# Interface mutations in a nanobody against a Clostridiales MmcQ/YjbR protein

Target, an MmcQ/YjbR family DNA-binding protein from a Clostridiales bacterium: MNPQEILDYCLTKPGAYLECPFGPEPICARVEGRIFAQVYPSRGWVTLKCEPVQGIIWREQYPQAVRHGYHCPLVQQPYNNTIHLDGMVENGLLLEMIRHSYNRALASLNRTARARVEKGDTAE

Starting nanobody (VHH): EVQLVESGGGLVQAGGSLRLFCAASGFSVSTYSMAWLRQAPGKRREWVALIFSSGLAPYADSVKDRFTISRDNAKNTVSLQMNSLKPEDTAIYFCARGAGLRGRLWGQGTQVTVSS

Backbone model:
């Protein structure tokens, strides 16, 4: 999958929208203000949230393609991986990683914000 | 000029099948993600299916295993095969380039009505 296809899949998630808060890249996918994907089109990278144990497992399975989150502060490192879109991580697993990240972003929302996502269709 | 034209809508009985077509012009469907969306009266537009350039195709849970998105690169078309149709599938169906949620690149739509 290429960076544009990653962004297209992110936008299928309820309440997902894109912003570029840091410049032309990363392009960030958000839900209720929470970032769940950071796409670097010029580099062919995507940073995704992960559960810490699952994140370790993926880094061990793909030590070259799945790395610690790019520009990730120390306290956030267990919760983020940067995936290199070099073909080593198969497309089906990439979709699973994106779903995983989106669901972690949802879990970080308060009950009211999560209900808005489940009730509403899309952010702008 | 980029253009998408949907066709193949109509009235069908519950449990029936229908095939929608999307003719693209001004770009190649082979190099973009393509999507189907739908909007029922009084409801928000919702994503139905996406097909990547690789051929990988995720679906909304409500249509999974009943609908199939496909692409014909030679004809520059995208299609949606809809089986086991339900009254809840009644909507205007739109073809889109990309996820179709931004940039307003979709056609006028084609009406699908499923009678009980």
């Amino acid at each position: 999958m290429n960076p544009q296809e990653i962004l297209d899949y992110c936008l299928t998630k309820p309440g997902a929208y894109l912003e570029c808060p840091f410049g032309p890249e990363p392009i960030c996918a958000r839900v209720e203000g929470r970032i769940f994907a950071q796409v670097y089109p010029s580099r062919g990278w995507v940073t995704l949230k992960c559960e810490p144990v699952q994140g370790i497992i993926w880094r061990e399975q793909y030590p070259q393609a799945v790395r610690h989150g790019y520009h990730c502060p120390l306290v956030q490192q267990p919760y983020n991986n940067t995936i290199h879109l070099d073909g080593m991580v198969e497309n089906g697993l990439l979709l699973e990683m994106i779903r995983h990240s989106y669901n972690r972003a949802l879990a970080s929302l308060n009950r009211t914000a999560r209900a808005r996502v489940e009730k509403g269709d899309t952010a702008e | 000029e980029v253009q998408l034209v949907e066709s193949g809508g109509g009235l069908v009985q519950a449990g029936g099948s229908l095939r929608l077509f999307c003719a693209a012009s001004g770009f190649s469907v082979s190099t973009y993600s393509m999507a189907w969306l739908r909007q029922a009266p009084g409801k928000r537009r919702e994503w139905v299916a996406l097909i990547f350039s690789s051929g990988l195709a995720p679906y909304a849970d409500s249509v999974k295993d009943r609908f199939t998105i496909s692409r014909d690169n030679a004809k520059n078309t995208v299609s949606l095969q809809m089986n086991s149709l339900k009254p809840e599938d009644t909507a205007i169906y739109f073809c889109a380039r990309g996820a179709g949620l931004r940039g307003r690149l979709w056609g006028q739509g084609t009406q699908v009505t499923v009678s009980s």

The site centers on the target helix bearing Glu5, Asp8, Tyr9, Leu11 and Thr12, flanked by Met1, Asn91 and Leu95. Initially, the binder hydrogen-bonds to the helix through Ser33 in CDR1 and Ser53 in CDR2. Its Phe52, Leu56 and Pro58 in CDR2, Ala99 and Leu101 in CDR3, and Arg44, Trp47 and Leu50 in the framework supply packing. Numbering is sequential along each chain, and all mutations are in the binder.

The structures and binding effects described here are plausible, but they are computed and have not been measured.

## Ser33Asp + Leu56Asn

Once Ser33Asp + Leu56Asn is introduced, the predicted interaction weakens sharply. No reliable binding mode emerges. Asp33 would put a negative charge beside target Asp8, the former hydrogen-bond partner of Ser33, while Asn56 offers less nonpolar surface to target Leu95. Either could be responsible.

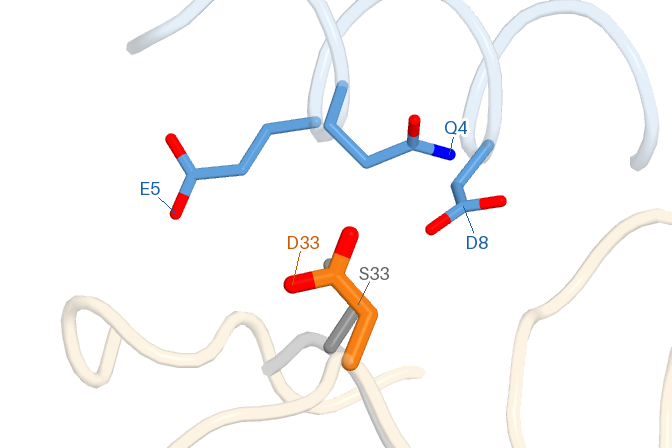
Ser33Asp near target Gln4, Glu5 and Asp8, with the old side chain gray, the new one orange and target residues blue. Dashes in these pictures mark polar contacts in a single prediction; the text follows the consensus of the predictions, so the two can differ.

## Ser33Arg + Phe52Lys + Arg102Lys

Ser33Arg + Phe52Lys + Arg102Lys is likely a major setback. The binder's placement becomes uncertain. Positive charges might seem suited to this acidic helix, but arginine may crowd target Asp8, and Lys52 replaces a ring that lay against target Met1, Glu5, Tyr9 and Leu95. Arg102 had no persistent contact to lose.

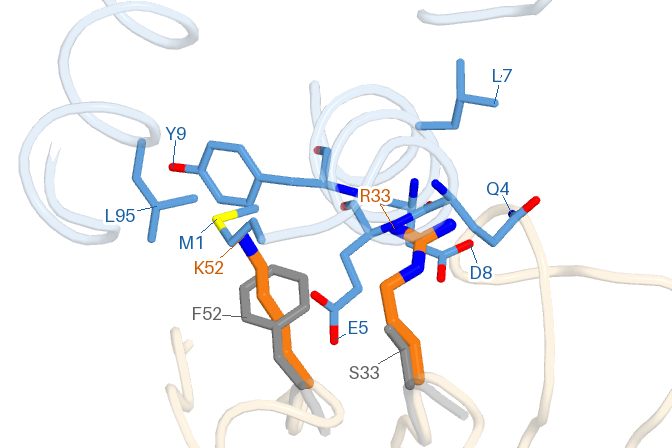
Phe52Lys and Ser33Arg, overlaid on the earlier pose, near target Met1, Glu5, Asp8 and Tyr9.

## Leu56Phe + Gly100Ser + Arg102Thr

With Leu56Phe + Gly100Ser + Arg102Thr, modelled binding rises. Phe56 meets target Asn91 and Leu95 as leucine did, and its broader ring may cover them better. In CDR3, Ser100 grazes target Leu18 and Thr102 makes no lasting contact. The gain cannot be assigned to one mutation, and comes although binder Phe52 leaves target Tyr9 and Leu95 and Ser53 loses its backbone hydrogen bond to Glu5. All three mutations are carried forward.

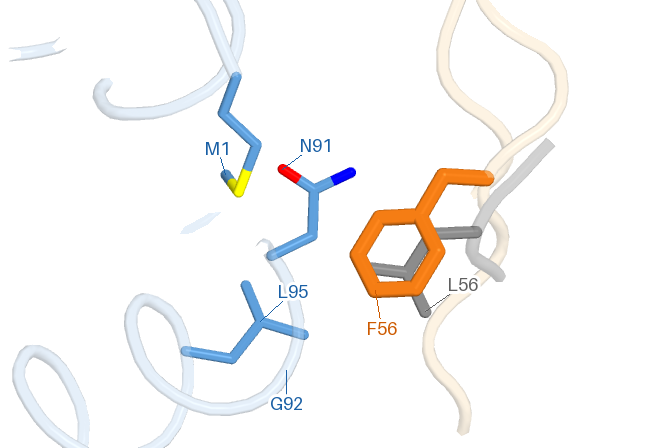
Leu56Phe beside target Met1, Asn91, Gly92 and Leu95.

## Ser33Asn + Ser53Arg

The Ser33Asn + Ser53Arg variant's affinity probably sinks far below that of the best design so far. Asn33 still hydrogen-bonds to target Asp8 but no longer packs against it. Arg53 forms no stable salt bridge with target Glu5, which Ser53 had brushed. Binder Ala99 and Leu101 also lose target Leu11 and Leu18, respectively, suggesting that the added bulk shifts the binder.

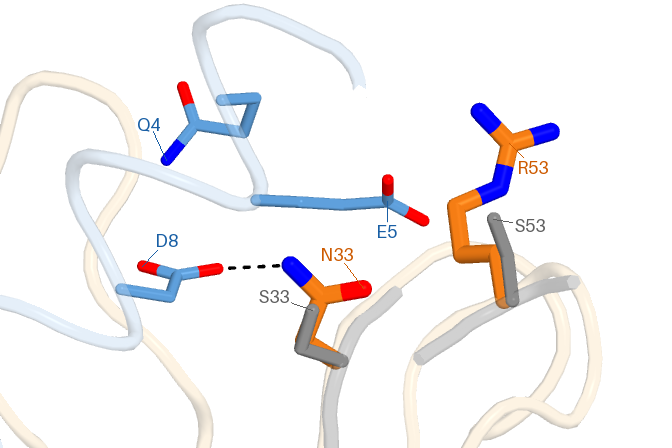
Ser33Asn and Ser53Arg near target Gln4, Glu5 and Asp8.

## Ser53Glu + Pro58Leu + Arg104Gln

Once Ser53Glu + Pro58Leu + Arg104Gln is in place, the interaction is expected to weaken greatly. The complex has no well-defined geometry. Glu53 could repel target Glu5, Leu58 replaces a compact ring seated on target Tyr9 and Leu95, and Gln104 may be too short to keep the hydrogen bond from CDR3 Arg104 to the backbone of target Leu11.

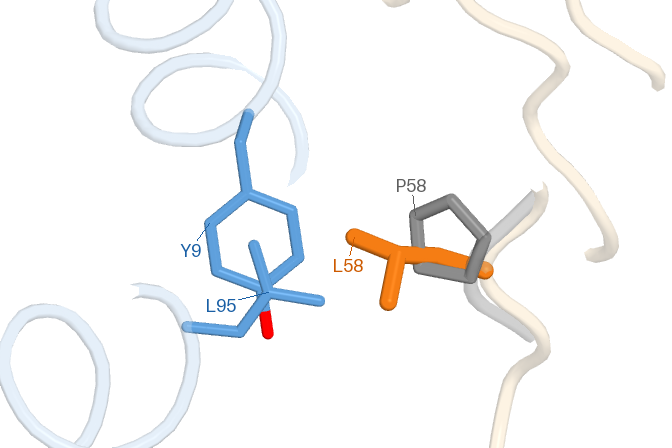
Pro58Leu, overlaid on the earlier pose, beside target Tyr9 and Leu95.

## Gly98Met + Gly103Ser

Gly98Met + Gly103Ser is likely an improvement. In CDR3, Gly98 only skimmed target Asp8, whereas Met98 lies against Asp8 and Leu11, plausibly filling empty space with a flexible nonpolar chain. Ser103 has no steady contact, though an effect on loop shape is possible. Binder Ser54 gains a hydrogen bond to target Glu5, while Ala99 gives up its backbone hydrogen bond to Asp8 and its packing with Leu11. Both mutations are kept.

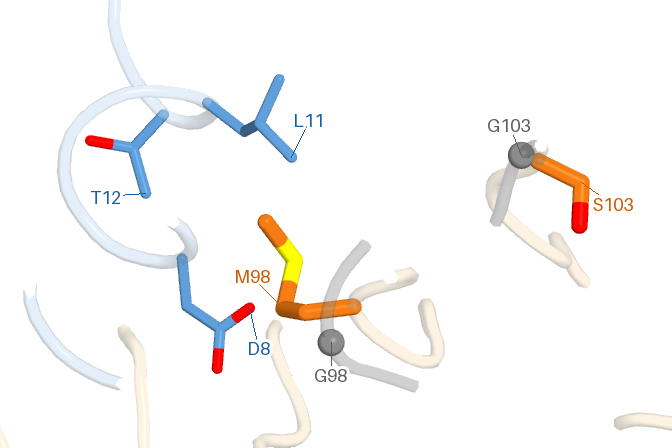
Gly98Met and Gly103Ser with target Asp8, Leu11 and Thr12.

## Phe52Asn + Phe56Glu

With Phe52Asn + Phe56Glu, computed binding drops steeply. No dependable pose is found. Phe52 had covered target Met1 and Glu5, and Phe56 had covered Met1, Asn91 and Leu95. Polar replacements presumably suit this partly hydrophobic patch poorly, and glutamate adds negative charge near an acidic helix.

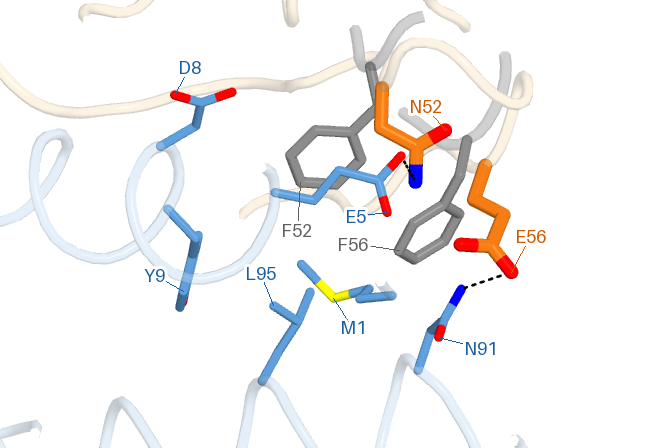
Phe56Glu and Phe52Asn near target Met1, Glu5, Asn91 and Leu95.

## Phe52Ile + Phe56Pro

The Phe52Ile + Phe56Pro variant's affinity probably falls well short of the best design so far. Ile52 retains target Met1 and Glu5, but Pro56 reaches only Asn91, losing Met1 and Leu95. New hydrogen bonds to target Glu5 from binder Ser53 and the Ser54 backbone, plus packing of Ser100 against target Leu7, apparently cannot offset the smaller nonpolar surface.

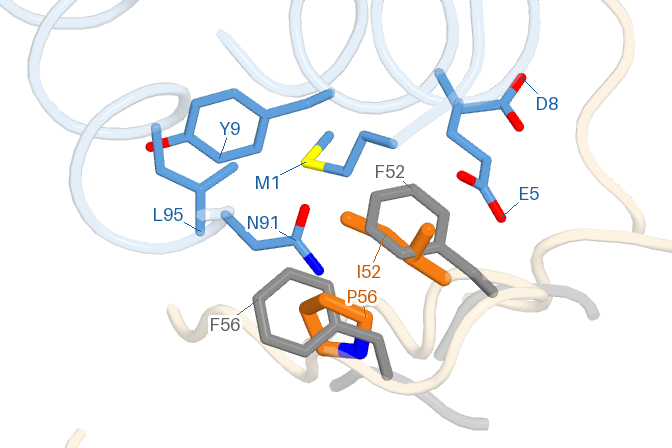
Phe52Ile and Phe56Pro near target Met1, Glu5, Asn91 and Leu95.

## Phe52Leu + Met98Gly + Ser100Leu

Introducing Phe52Leu + Met98Gly + Ser100Leu markedly weakens the predicted interaction. Leu52 keeps target Met1 and Glu5, and the binder's Ser54 backbone gains a hydrogen bond to Glu5. However, Gly98 loses target Leu11 and scarcely reaches Asp8. Leu100 only brushes Leu11, where serine also grazed Gln4 and Leu18. The result fits a packing role for Met98 without isolating it.

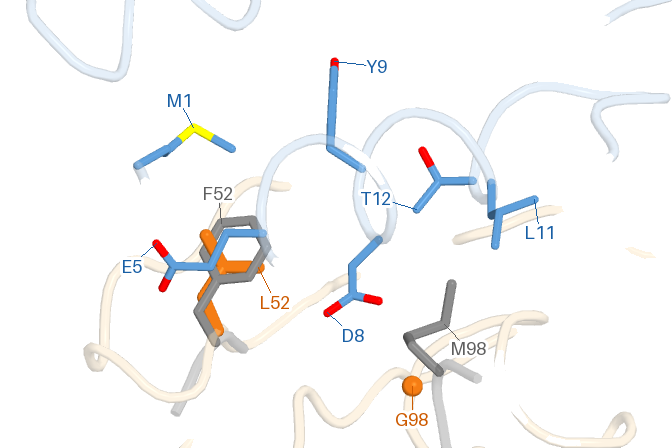
Phe52Leu and Met98Gly near target Met1, Glu5, Asp8 and Leu11.

## Ser33Asn + Phe52Tyr

Ser33Asn + Phe52Tyr is likely a large step backward. Asn33 preserves both hydrogen bonding and packing with target Asp8. Tyr52 keeps target Met1 and Glu5 and adds a hydrogen bond to the Glu5 backbone. Binder Pro58 loses target Tyr9, but the contacts do little to explain so large an effect.

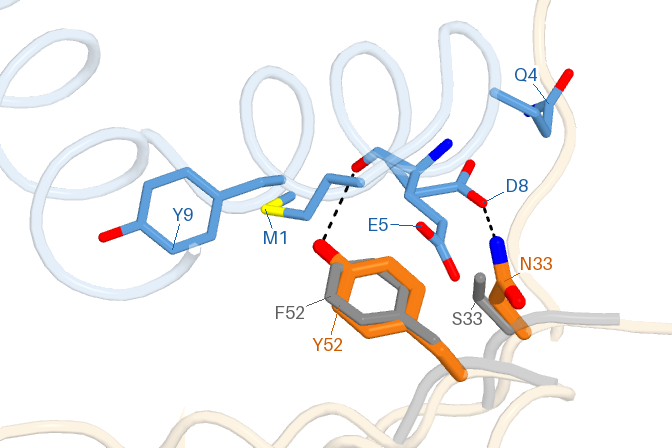
Phe52Tyr and Ser33Asn near target Met1, Glu5, Asp8 and Tyr9.

## Phe52Trp + Ser100Ala + Arg104Met

With Phe52Trp + Ser100Ala + Arg104Met, modelled binding drops substantially. The binder cannot be placed with confidence. Tryptophan may be too large for the space beside target Met1 and Glu5. Ala100 removes a hydroxyl near target Gln4, and the Met104 side chain cannot reproduce arginine's hydrogen bond to the target Leu11 backbone.

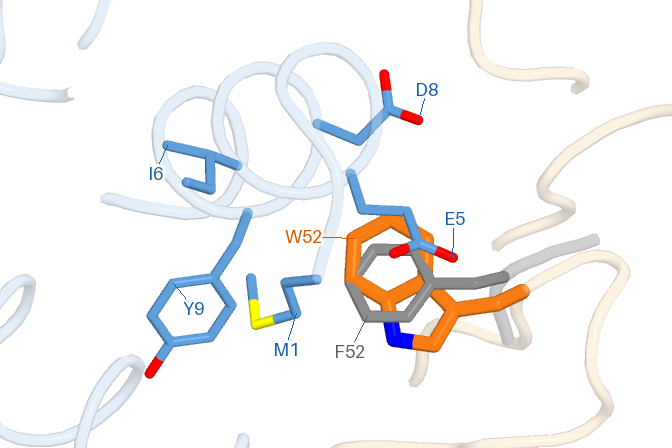
Phe52Trp near target Met1, Glu5, Asp8 and Tyr9.

## Val29Ile + Leu101Phe

The Val29Ile + Leu101Phe variant's affinity probably rises above that of the best design so far. In CDR3, Phe101 keeps leucine's contacts with target Leu18 and Cys20 and extends to Ile27, so the larger ring seems to fit this hydrophobic patch. Binder Leu50 also gains target Thr12. Residue 29 in CDR1 makes no sustained contact before or after, although an indirect contribution remains possible. Both mutations are retained.

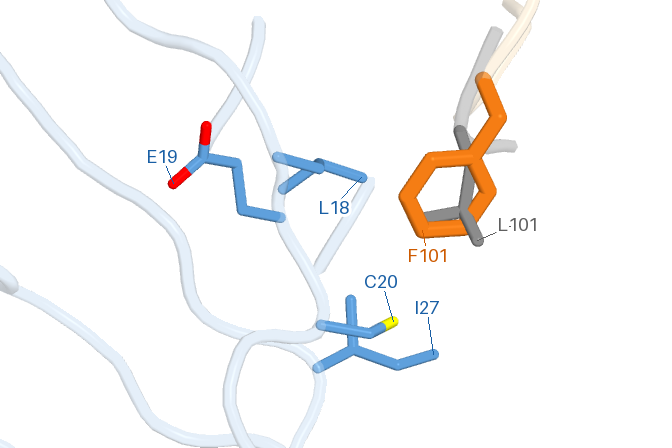
Leu101Phe beside target Leu18, Glu19, Cys20 and Ile27.

## Ser33Arg + Ser100Arg

Once Ser33Arg + Ser100Arg is introduced, the computed interaction weakens severely. No convincing pose remains. The serines hydrogen-bonded to target Asp8 and Gln4, respectively. Arginine can also donate hydrogen bonds, but its length may prevent such a close approach to the helix.

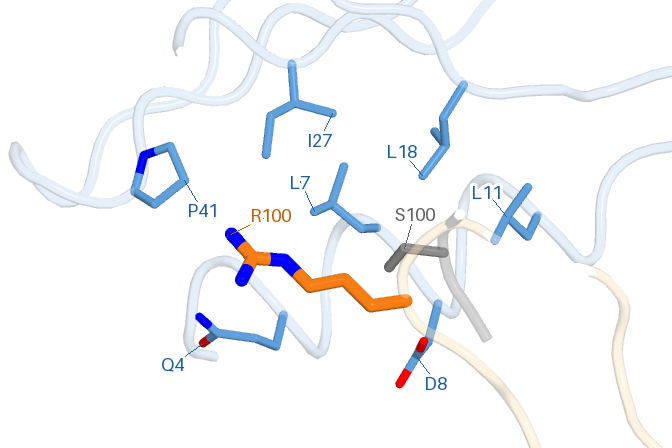
Ser100Arg near target Gln4, Leu7, Leu11 and Leu18.

## Phe101Gly + Arg104Val

Phe101Gly + Arg104Val is likely a setback. Gly101 loses target Cys20 and Ile27 and barely reaches Leu18. Val104 merely brushes target Leu11, without the hydrogen bond to its backbone. Binder Ser54 and Ser100 lose their hydrogen bonds to target Glu5 and Gln4, and a new one from the Ala99 backbone to Gln4 appears insufficient to compensate.

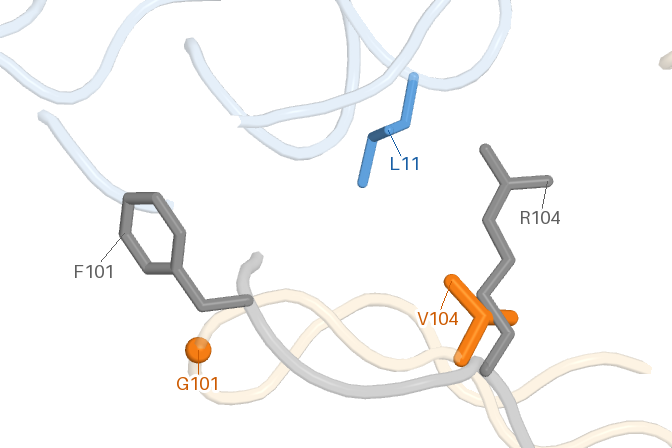
Phe101Gly and Arg104Val near target Leu11, with the earlier binder overlaid on the new pose.

## Leu50Arg + Pro58Phe

With Leu50Arg + Pro58Phe, predicted binding drops sharply. The binding mode is unresolved. Leu50 sat against target Asp8, Tyr9 and Thr12, and Pro58 against Tyr9 and Leu95. Both replacements may overfill the space around Tyr9, and arginine could bury a charge there.

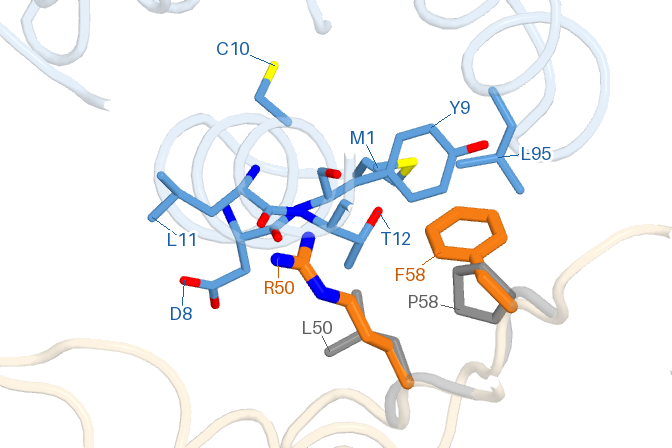
Leu50Arg and Pro58Phe, overlaid on the earlier pose, near target Asp8, Tyr9, Thr12 and Leu95.

## Leu50Gln + Phe56Tyr + Pro58Ala

The Leu50Gln + Phe56Tyr + Pro58Ala variant's affinity probably sinks far below that of the best design so far. Its orientation on the target is uncertain. Gln50 and Tyr56 bring polar groups to positions that packed against target Tyr9 and Leu95, respectively, while Ala58 removes a ring that touched both. Together they may erode the hydrophobic fit.

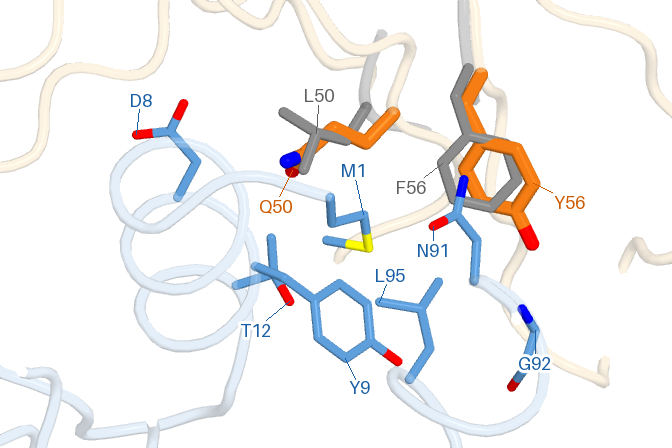
Phe56Tyr and Leu50Gln near target Met1, Tyr9, Thr12 and Leu95.

## Phe56Ile + Met98Lys

Introducing Phe56Ile + Met98Lys is expected to weaken the interaction considerably. Ile56 loses target Met1 and Leu95 and only grazes Asn91, and binder Pro58 also leaves Leu95. Lys98 packs against target Asp8 without an evident salt bridge and loses Leu11. Reduced nonpolar contact at both positions is a plausible cause.

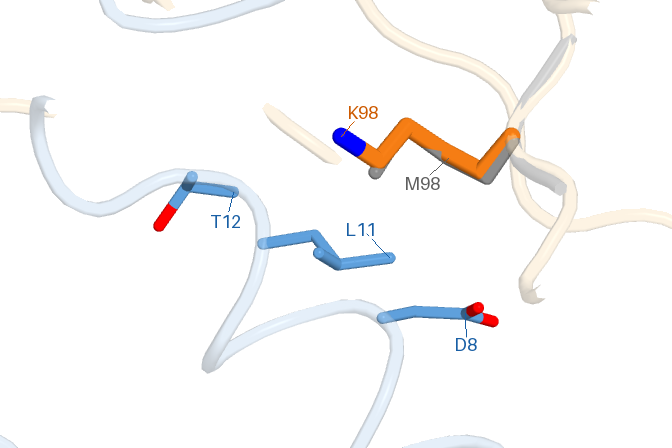
Met98Lys near target Asp8, Leu11 and Thr12.

## Ser33Phe + Pro58Thr

Ser33Phe + Pro58Thr is likely a severe setback. No trustworthy arrangement of the complex emerges. Phe33 is bulky and cannot supply serine's hydrogen bond to target Asp8. Thr58 puts a polar, less rigid residue where proline met target Tyr9 and Leu95.

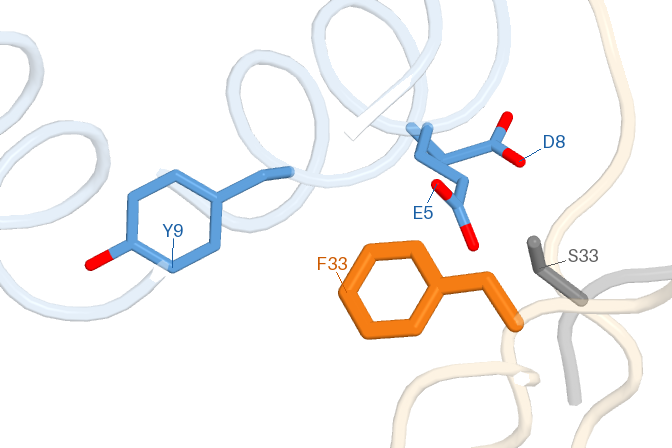
Ser33Phe near target Glu5, Asp8 and Tyr9.

## Final design and target preferences

The best design overall carries Val29Ile + Leu56Phe + Gly98Met + Gly100Ser + Leu101Phe + Arg102Thr + Gly103Ser. It is predicted to bind far better than the starting nanobody, with a confidently modelled interface.

Final nanobody: EVQLVESGGGLVQAGGSLRLFCAASGFSISTYSMAWLRQAPGKRREWVALIFSSGFAPYADSVKDRFTISRDNAKNTVSLQMNSLKPEDTAIYFCARMASFTSRLWGQGTQVTVSS

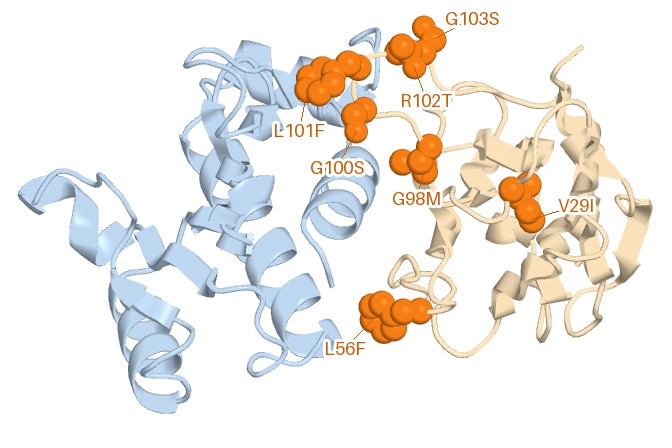
The whole final complex, with the target pale blue, the binder pale orange and side chains that differ from the start as orange spheres.

The predictions favor nonpolar packing along and on both sides of the target helix. On one side, binder Phe52 covers target Met1 and Glu5, and Phe56 covers Met1, Asn91 and Leu95. Binder Trp47, Leu50 and Pro58 surround target Tyr9. On the other side, flexible Met98 lies against target Asp8 and Leu11, and aromatic Phe101 spans Leu18, Cys20 and Ile27. Framework Arg44 adds peripheral packing with target Pro14, Lys119 and Gly120.

The favored polar contacts are mostly short. Binder Ser33, Ser54 and Ser100 hydrogen-bond to target Asp8, Glu5 and Gln4, respectively, while the longer Arg104 reaches the Leu11 backbone.

The predictions disfavor enlarging Ser33, replacing Phe52, Pro58 or Arg104, making positions 50 and 56 polar, and trimming the side chains at 56, 98 or 101. Despite the acidic helix, every variant that adds a charge at the interface, positive or negative, fares much worse. Because mutations are always tested in combination, these preferences are inferred from patterns across variants.